User: How does a nanobody grip a site that mixes acidic side chains, lysines and hydrophobic patches? The target is an ArsR family transcriptional regulator from Eubacteriales.

Target: MPVFQPPGTINAQTHLPNEDLTLELADFYKVFGDCSRLRILFTLLDNELYVNEIAEILGMSQSAVSHQLRILRQHKLVKVKKEGKTSIYSLGDDHVYRILTQGLEHLSH

Starting nanobody: QVQLVESGGGLVQAGGSLRLSCAASGFSISTYNAHWYRQAPGKEREWVAAISRRGLITHYADSVKGRFTISRDNAKNTVYLQMNSLKPEDTAVYYCNVRRIDSSGTFEAYWGQGTQVTVSS

Folding the sequences together gives this model.
């Protein structure tokens, strides 16, 4: 029978997440560690865009953009709203916005 | 009533300039991203430019980069497209679009009726 613990619990004594959460967090950061995925995420800062617009902005094919958006959506970094046969994308939540902007701020001082 | 109205279109010679305006009434555009699209005769509508709701982030189609500038004045409830170095290929009906997905996941979008831009050689 399952015993449930609160998700996201951090060990106060060591300031460490549990091992499963640490692995999940590492996988999360690996999704950010791709230039094409970062470029897509940056187009969505304060924006909601269709696939063809992202493709035009980045000079990528729509199929390449769609592939990367599927990966980003699977990790909840973007969300999608379907409008008939088209889909509009935005950042998954405000945390994604903050991660992107904090990374840029760090690199620029 | 809620509406977007484009203005500023017209006939201009190649190399000339026009400034399009998109005025919203009945709602505030300050929480919406804004876009310009265009549709030439016999062609599909194409995206031209985007500006984020705070006005800090802009994007342009390659065909207009360096020639067109999107801007917004949220206090005047208006979006602009400054079009410089116009070419005959820029001849189209230009449409304003504003859209957002709010925190509850509701998608909202409005379109204007369009304004004709004709660039003669």
């Amino acid at each position: 029978m399952p015993v449930f613990q609160p998700p996201g619990t951090i060990n106060a004594q060591t300031h460490l997440p549990n091992e499963d959460l640490t692995l999940e967090l590492a996988d999360f950061y690996k999704v950010f560690g791709d230039c094409s995925r970062l470029r897509i995420l940056f187009t969505l800062l304060d924006n909601e865009l269709y696939v063809n617009e992202i493709a035009e902005i980045l000079g990528m094919s729509q199929s390449a953009v769609s592939h990367q958006l599927r990966i980003l959506r699977q990790h909840k970094l973007v969300k999608v709203k379907k409008e008939g046969k088209t889909s509009i994308y935005s950042l998954g939540d405000d945390h994604v916005y903050r991660i992107l902007t904090q990374g840029l701020e760090h690199l620029s001082h | 009533q809620v509406q977007l109205v484009e203005s500023g279109g017209g006939l201009v010679q190649a190399g000339g300039s026009l400034r399009l305006s998109c005025a919203a009434s009945g709602f505030s555009i300050s929480t919406y991203n804004a876009h310009w699209y265009r549709q030439a005769p016999g062609k599909e509508r194409e995206w031209v430019a985007a500006i984020s709701r705070r006005g800090l982030i802009t994007h342009y189609a390659d065909s207009v980069k360096g020639r067109f500038t999107i801007s917004r004045d949220n206090a005047k409830n208006t979006v602009y497209l400054q079009m410089n170095s116009l070419k005959p290929e820029d001849t189209a009906v230009y449409y304003c679009n504003v859209r957002r997905i709010d925190s509850s996941g509701t998608f909202e979008a409005y379109w204007g009726q369009g304004t004709q831009v004709t660039v003669s050689s």

Advisor: It has to give polar groups partners that replace the water they lose, while fitting against the nonpolar surface. The structures and binding changes here are computed, not measured. Numbering is sequential along each chain and follows no antibody scheme.

User: The binder's G105, in CDR3, grazes target K81. Is G105K affinity-enhancing, affinity-reducing or affinity-neutral?

Advisor: Strongly affinity-reducing, by prediction. No reliable binding arrangement emerges, perhaps because the new positive charge is repelled by target K79 and K81. The starting design remains the reference, the one to beat.

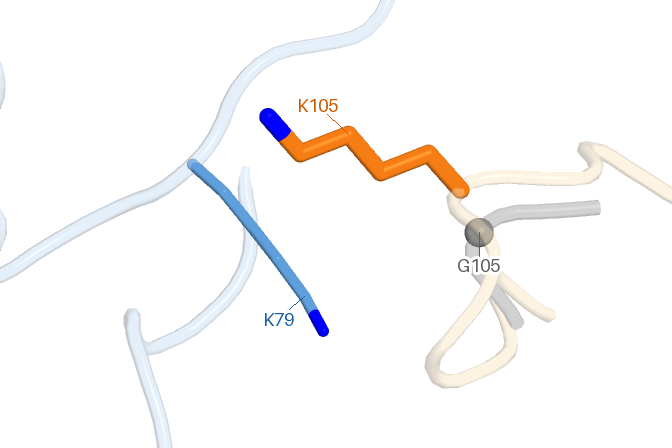
G105K near target K79, with the old residue gray, the new one orange and the target blue. These views use one predicted model apiece and draw its polar contacts as dashes; only those that persist from model to model count as bonds in the text.

User: In CDR2, S52 rests against target D46, and R54 forms a salt bridge with it. Does S52T with R54Y bring stronger binding?

Advisor: Yes, stronger binding is predicted, and this becomes the reference. T52 touches target D46 and N47, while Y54 only brushes D46. Binder N33 gains a hydrogen bond to the D46 backbone, and binder R99 settles against target E48. A closer fit to this loop may outweigh the lost salt bridge, though neither change can be credited alone.

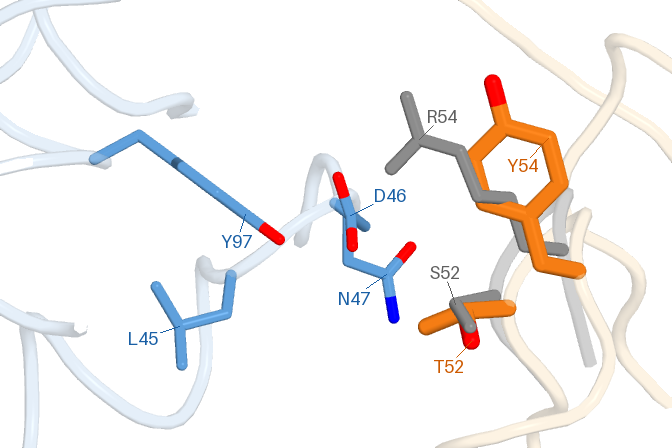
S52T and R54Y beside target L45, D46, N47 and Y97.

User: N33, in CDR1, hydrogen-bonds to target N47, E48 and the backbone of D46. Should I prioritize N33Y?

Advisor: No, predicted binding falls sharply, and the model cannot place the binder reliably. A tyrosine ring is probably too bulky to reproduce the small amide's hydrogen bonds.

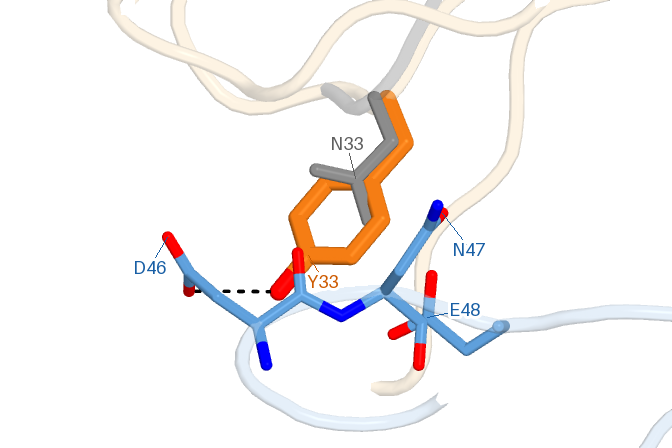
N33Y beside target D46, N47 and E48.

User: In the reference, the backbone of G105 hydrogen-bonds to target K81. Does G105D undermine what that design does well?

Advisor: No, it builds on it, with better predicted binding. D105 keeps the backbone bond and adds a salt bridge to target K79. Given the opposite result with lysine, charge complementarity is the likely reason. The reference now carries S52T, R54Y and G105D.

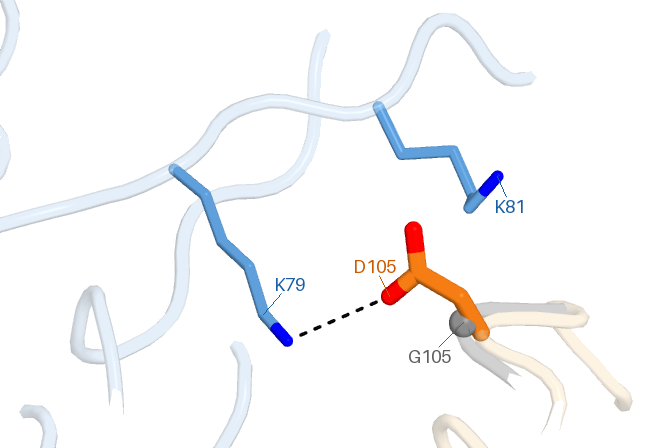
G105D beside target K79 and K81.

User: H59, in CDR2, lies against the target's I57. How would you categorise H59R?

Advisor: As markedly affinity-reducing in the model. R59 still touches target I57, while binder I101 loses contact with target E48. These small differences do not readily explain so large a drop.

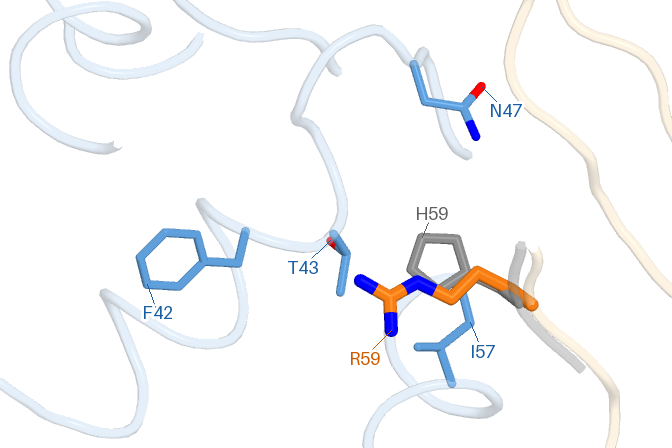
H59R among target F42, T43, N47 and I57.

User: R99, in CDR3, forms a salt bridge with target E53, hydrogen-bonds to the E48 backbone, and lies against E48, Y50 and I88. D105 engages target K79 and K81. Does R99G with D105S strengthen binding?

Advisor: No, computed binding weakens greatly, with no dependable complex. Glycine removes the arginine's whole side chain, and serine removes the charge facing K79. Either loss could contribute.

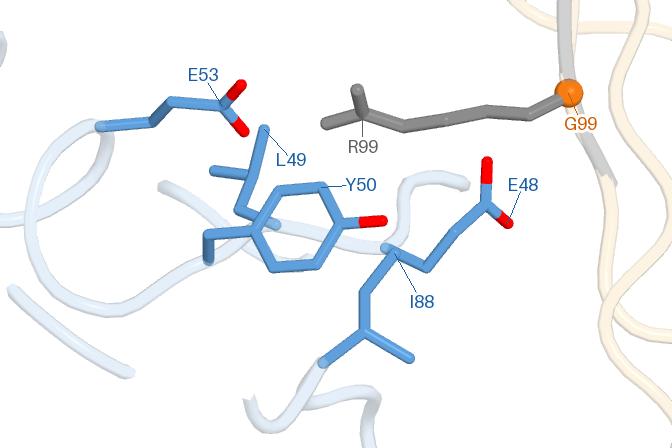
R99G laid onto the reference pose, near target E48, Y50, E53 and I88.

User: Should I prioritize R99F alone, putting a ring where arginine meets target Y50, I88 and E53?

Advisor: No, expected binding falls steeply, and the binder's placement is uncertain. Phenylalanine could suit Y50 and I88, but it offers neither a salt bridge nor a side-chain hydrogen bond, which probably matters more.

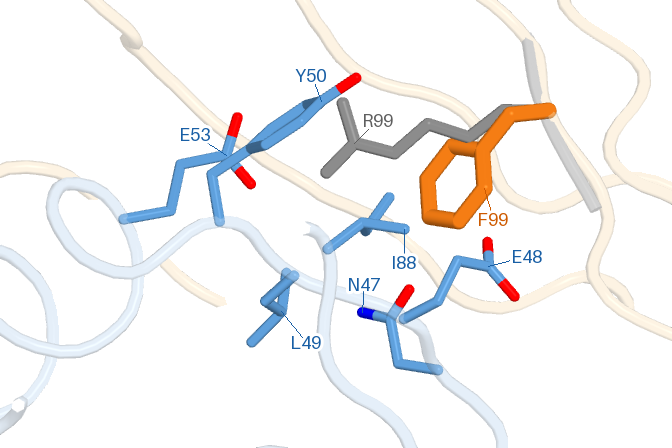
R99F laid onto the reference pose, near target E48, Y50, E53 and I88.

User: T52 touches target D46 and N47, while R99 links target E48 and E53. Does T52A with R99I undermine the reference?

Advisor: Yes, severely, according to the prediction, which finds no convincing fit. Alanine lacks threonine's hydroxyl, and isoleucine lacks arginine's reach and charge. Their shares of the loss cannot be separated.

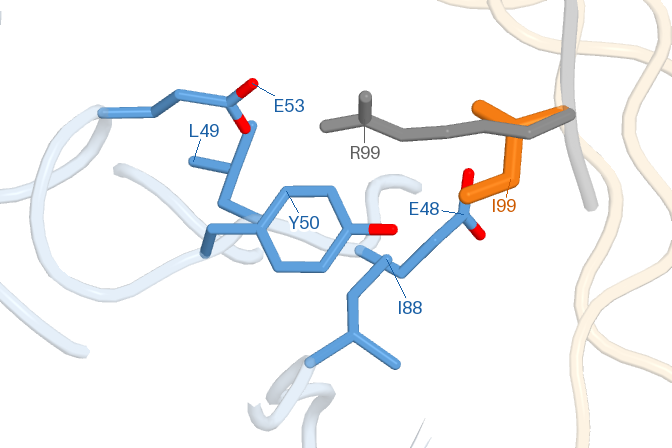
R99I superimposed on the reference pose, with target E48, Y50, E53 and I88.

User: R99Y offers a ring and a hydroxyl in place of the arginine touching target Y50 and E53. Which category does it fall into?

Advisor: Affinity-reducing, by a wide predicted margin. No trustworthy complex appears, suggesting that a neutral hydroxyl on a rigid ring cannot stand in for arginine's charged tip.

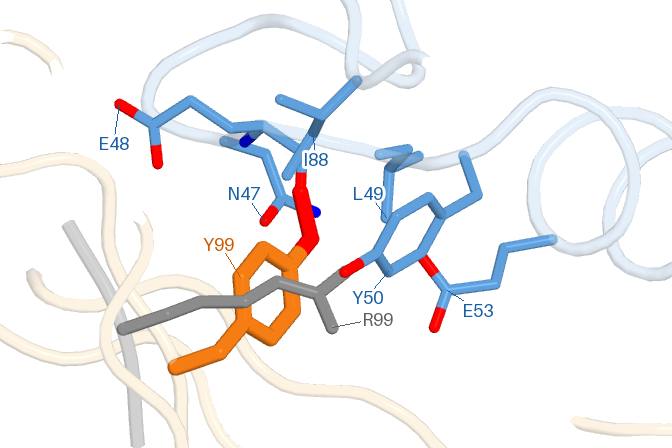
R99Y among target N47, E48, Y50, E53 and I88.

User: R99K keeps the positive charge that pairs with target E53. Does it bind more strongly than the reference?

Advisor: No, modelled binding is far weaker, and the pose is unresolved. Charge alone seems insufficient: lysine is shorter and lacks the flat guanidinium group that donates hydrogen bonds in several directions.

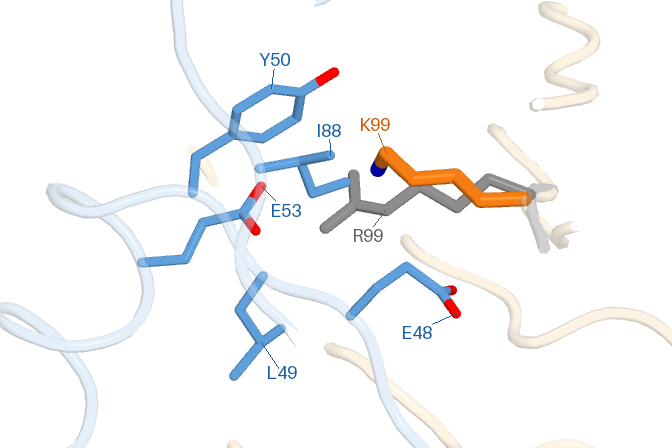
R99K laid onto the reference pose, near target E48, Y50, E53 and I88.

User: T52 sits against target D46 and N47, and binder R53 forms a salt bridge with target E48. Is T52I with R53D worth prioritizing?

Advisor: No, predicted binding drops heavily, leaving no credible arrangement. Aspartate may be repelled by the acidic loop, and isoleucine may crowd it, but neither change is tested alone.

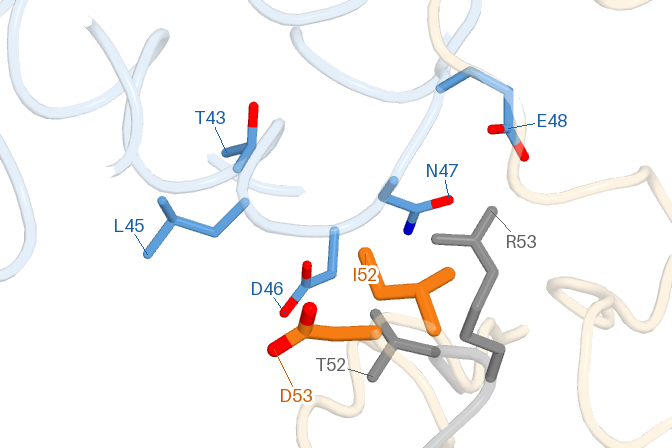
T52I and R53D overlaid on the reference pose, beside target D46, N47 and E48.

User: Does R99T undermine the reference, where arginine reaches target E48, Y50, E53 and I88?

Advisor: Yes, it badly undermines expected binding, and no clear pose results. Threonine is polar, but it is uncharged and probably too short to span those partners.

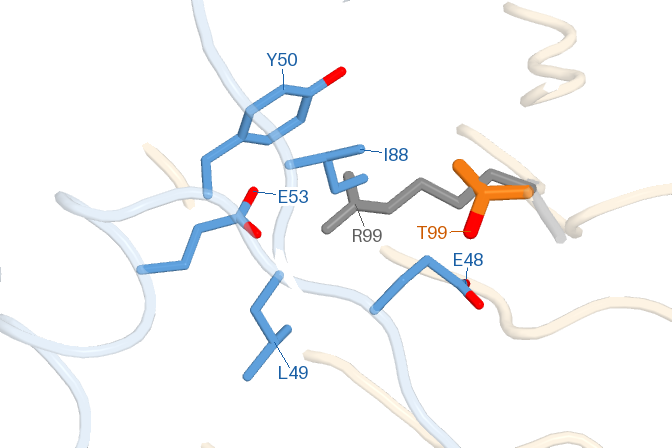
R99T overlaid on the reference pose, near target E48, Y50, E53 and I88.

User: N33 bonds to the target's D46 to E48 loop, and F107, in CDR3, rests on target K81, E83 and I88. Categorise N33D with F107E.

Advisor: Strongly affinity-reducing in the calculation, with no reliable placement. D33 would bring negative charge to an acidic loop, while E107 would swap a packing ring for a charge near target E83. Either could be responsible.

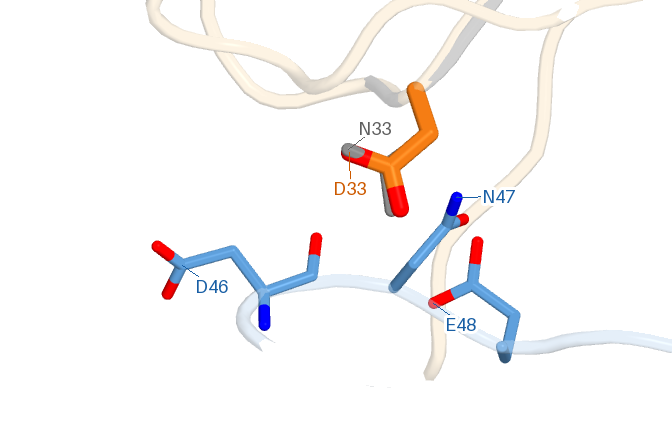
N33D laid onto the reference pose, beside target D46, N47 and E48.

User: Binder R53 pairs with target E48, and F107 covers target K81, E83 and I88. Does R53N with F107G give stronger binding?

Advisor: No, binding is predicted to be much weaker, and the complex is ill-defined. Losing a salt bridge and an aromatic surface together is a plausible cause, though their separate costs are unknown.

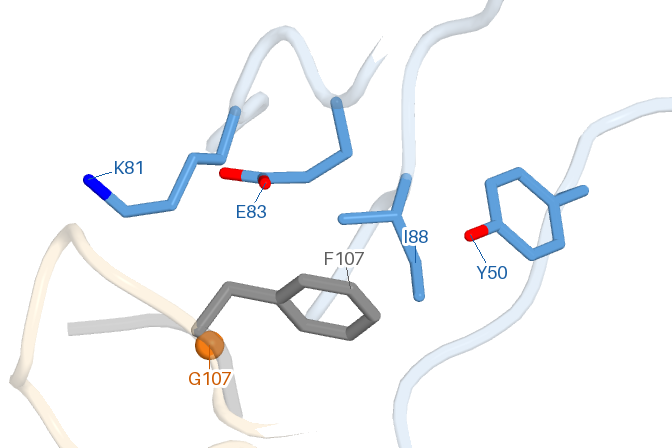
F107G superimposed on the reference pose, with target Y50, K81, E83 and I88.

User: R100, in CDR3, only skims target E48, while F107 lies on the strands bearing target K81 and I88. Should I prioritize R100S with F107M?

Advisor: No, computed binding falls a long way, without a dependable pose. Flexible methionine may pack less well than a ring, or R100 may support the loop's shape or charge in ways its contacts do not show.

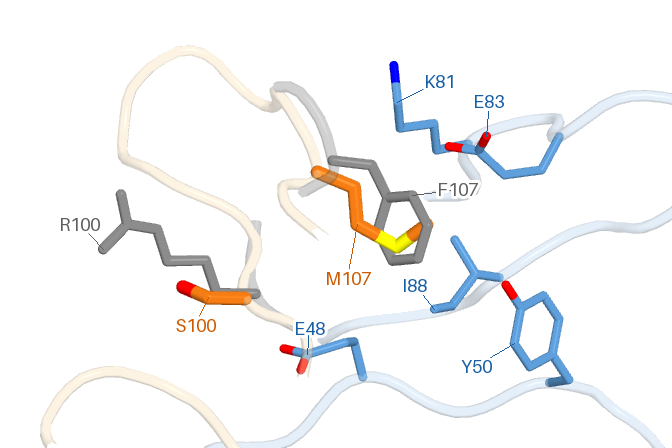
F107M and R100S with target E48, Y50, K81, E83 and I88.

User: D105 has a salt bridge to target K79 and a backbone bond to K81. Does D105Y undermine the reference?

Advisor: Yes, predicted binding suffers greatly. Y105 keeps the K81 bond, leans on K79 and hydrogen-bonds to the backbone of target V80, but the salt bridge is gone. The new contacts apparently cannot replace the negative charge.

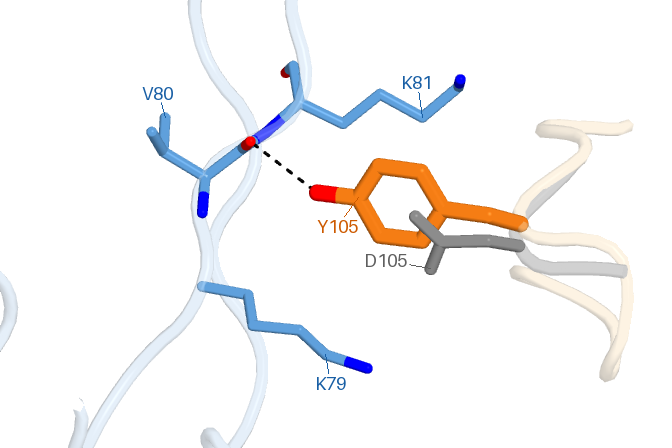
D105Y beside target K79, V80 and K81.

User: Neither S28 in CDR1 nor G55 in CDR2 touches the target consistently. How would you categorise S28T with G55N?

Advisor: Affinity-enhancing, by prediction, and both changes join the reference. T28 still makes no lasting contact, but N55 rests against target D46 and bonds to it through its backbone. Binder T52 and the Y54 backbone also gain hydrogen bonds to D46, and Y54 now packs against it. A snugger CDR2 is the likely reason, although a contribution from S28T cannot be excluded.

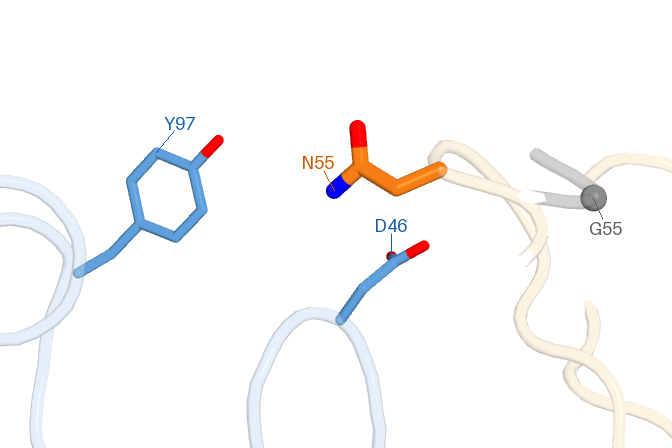
G55N near target D46 and Y97, with the earlier binder laid onto the new pose.

User: In this reference, R99 still contacts target E48, Y50, E53 and I88. Does R99K strengthen binding here?

Advisor: No, modelled binding weakens sharply. K99 keeps the E53 salt bridge and touches Y50 and I88, but loses E48. Binder F107 gains contact with target Y50, yet binder A61 and D62 let go of target E56, and D105 loses its bridge to target K79. Arginine's hold on E48 may help align the whole interface.

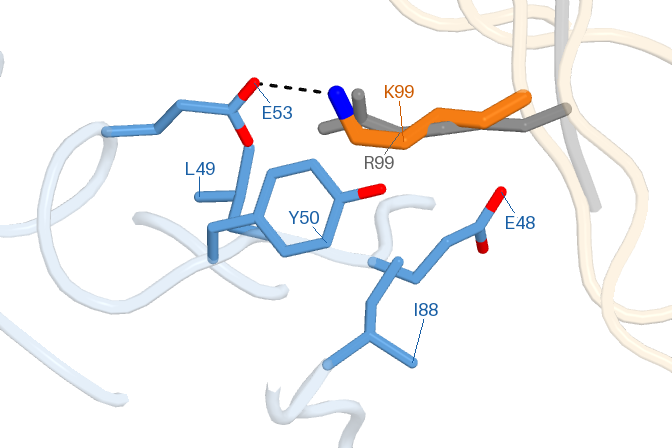
R99K among target E48, L49, Y50, E53 and I88.

User: Which design comes out best overall?

Advisor: The one carrying S28T, S52T, R54Y, G55N and G105D. It is predicted to bind far better than the start, with a confidently modelled interface.

Final nanobody: QVQLVESGGGLVQAGGSLRLSCAASGFTISTYNAHWYRQAPGKEREWVAAITRYNLITHYADSVKGRFTISRDNAKNTVYLQMNSLKPEDTAVYYCNVRRIDSSDTFEAYWGQGTQVTVSS

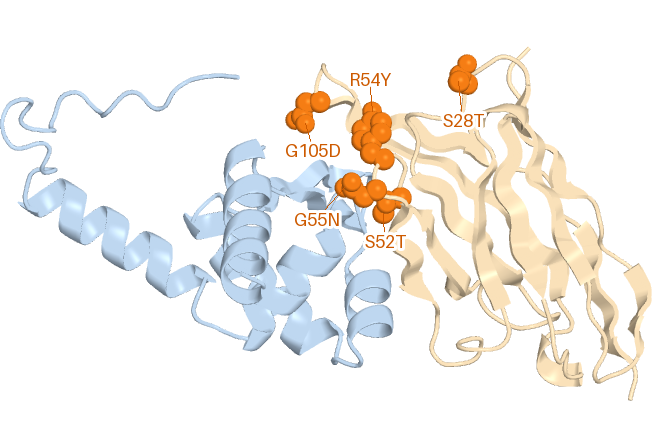
The final complex, with the target pale blue, the binder pale orange and the changed side chains as orange spheres.

User: What does this target want from a binder?

Advisor: The predictions favor arginine at binder position 99, joining target E53 and the E48 backbone while lying against Y50 and I88. They favor a small amide at 33 for the target's acidic loop, with binder T52, R53, Y54 and N55 surrounding target D46 through hydrogen bonds, packing and a salt bridge. Along the target's strands, they favor aspartate at 105 for K79 and, less certainly, phenylalanine at 107 over K81, E83 and I88. The binder's framework residues Y37, W47, A61 and D62 meet the target helix bearing E53 and E56, though they are never varied.

The predictions argue against replacing R99, even with lysine, and against tyrosine at 33, arginine at 59, and lysine or tyrosine at 105. Acidic residues at 33, 53 and 107 also look unfavorable, though that evidence comes only from paired changes.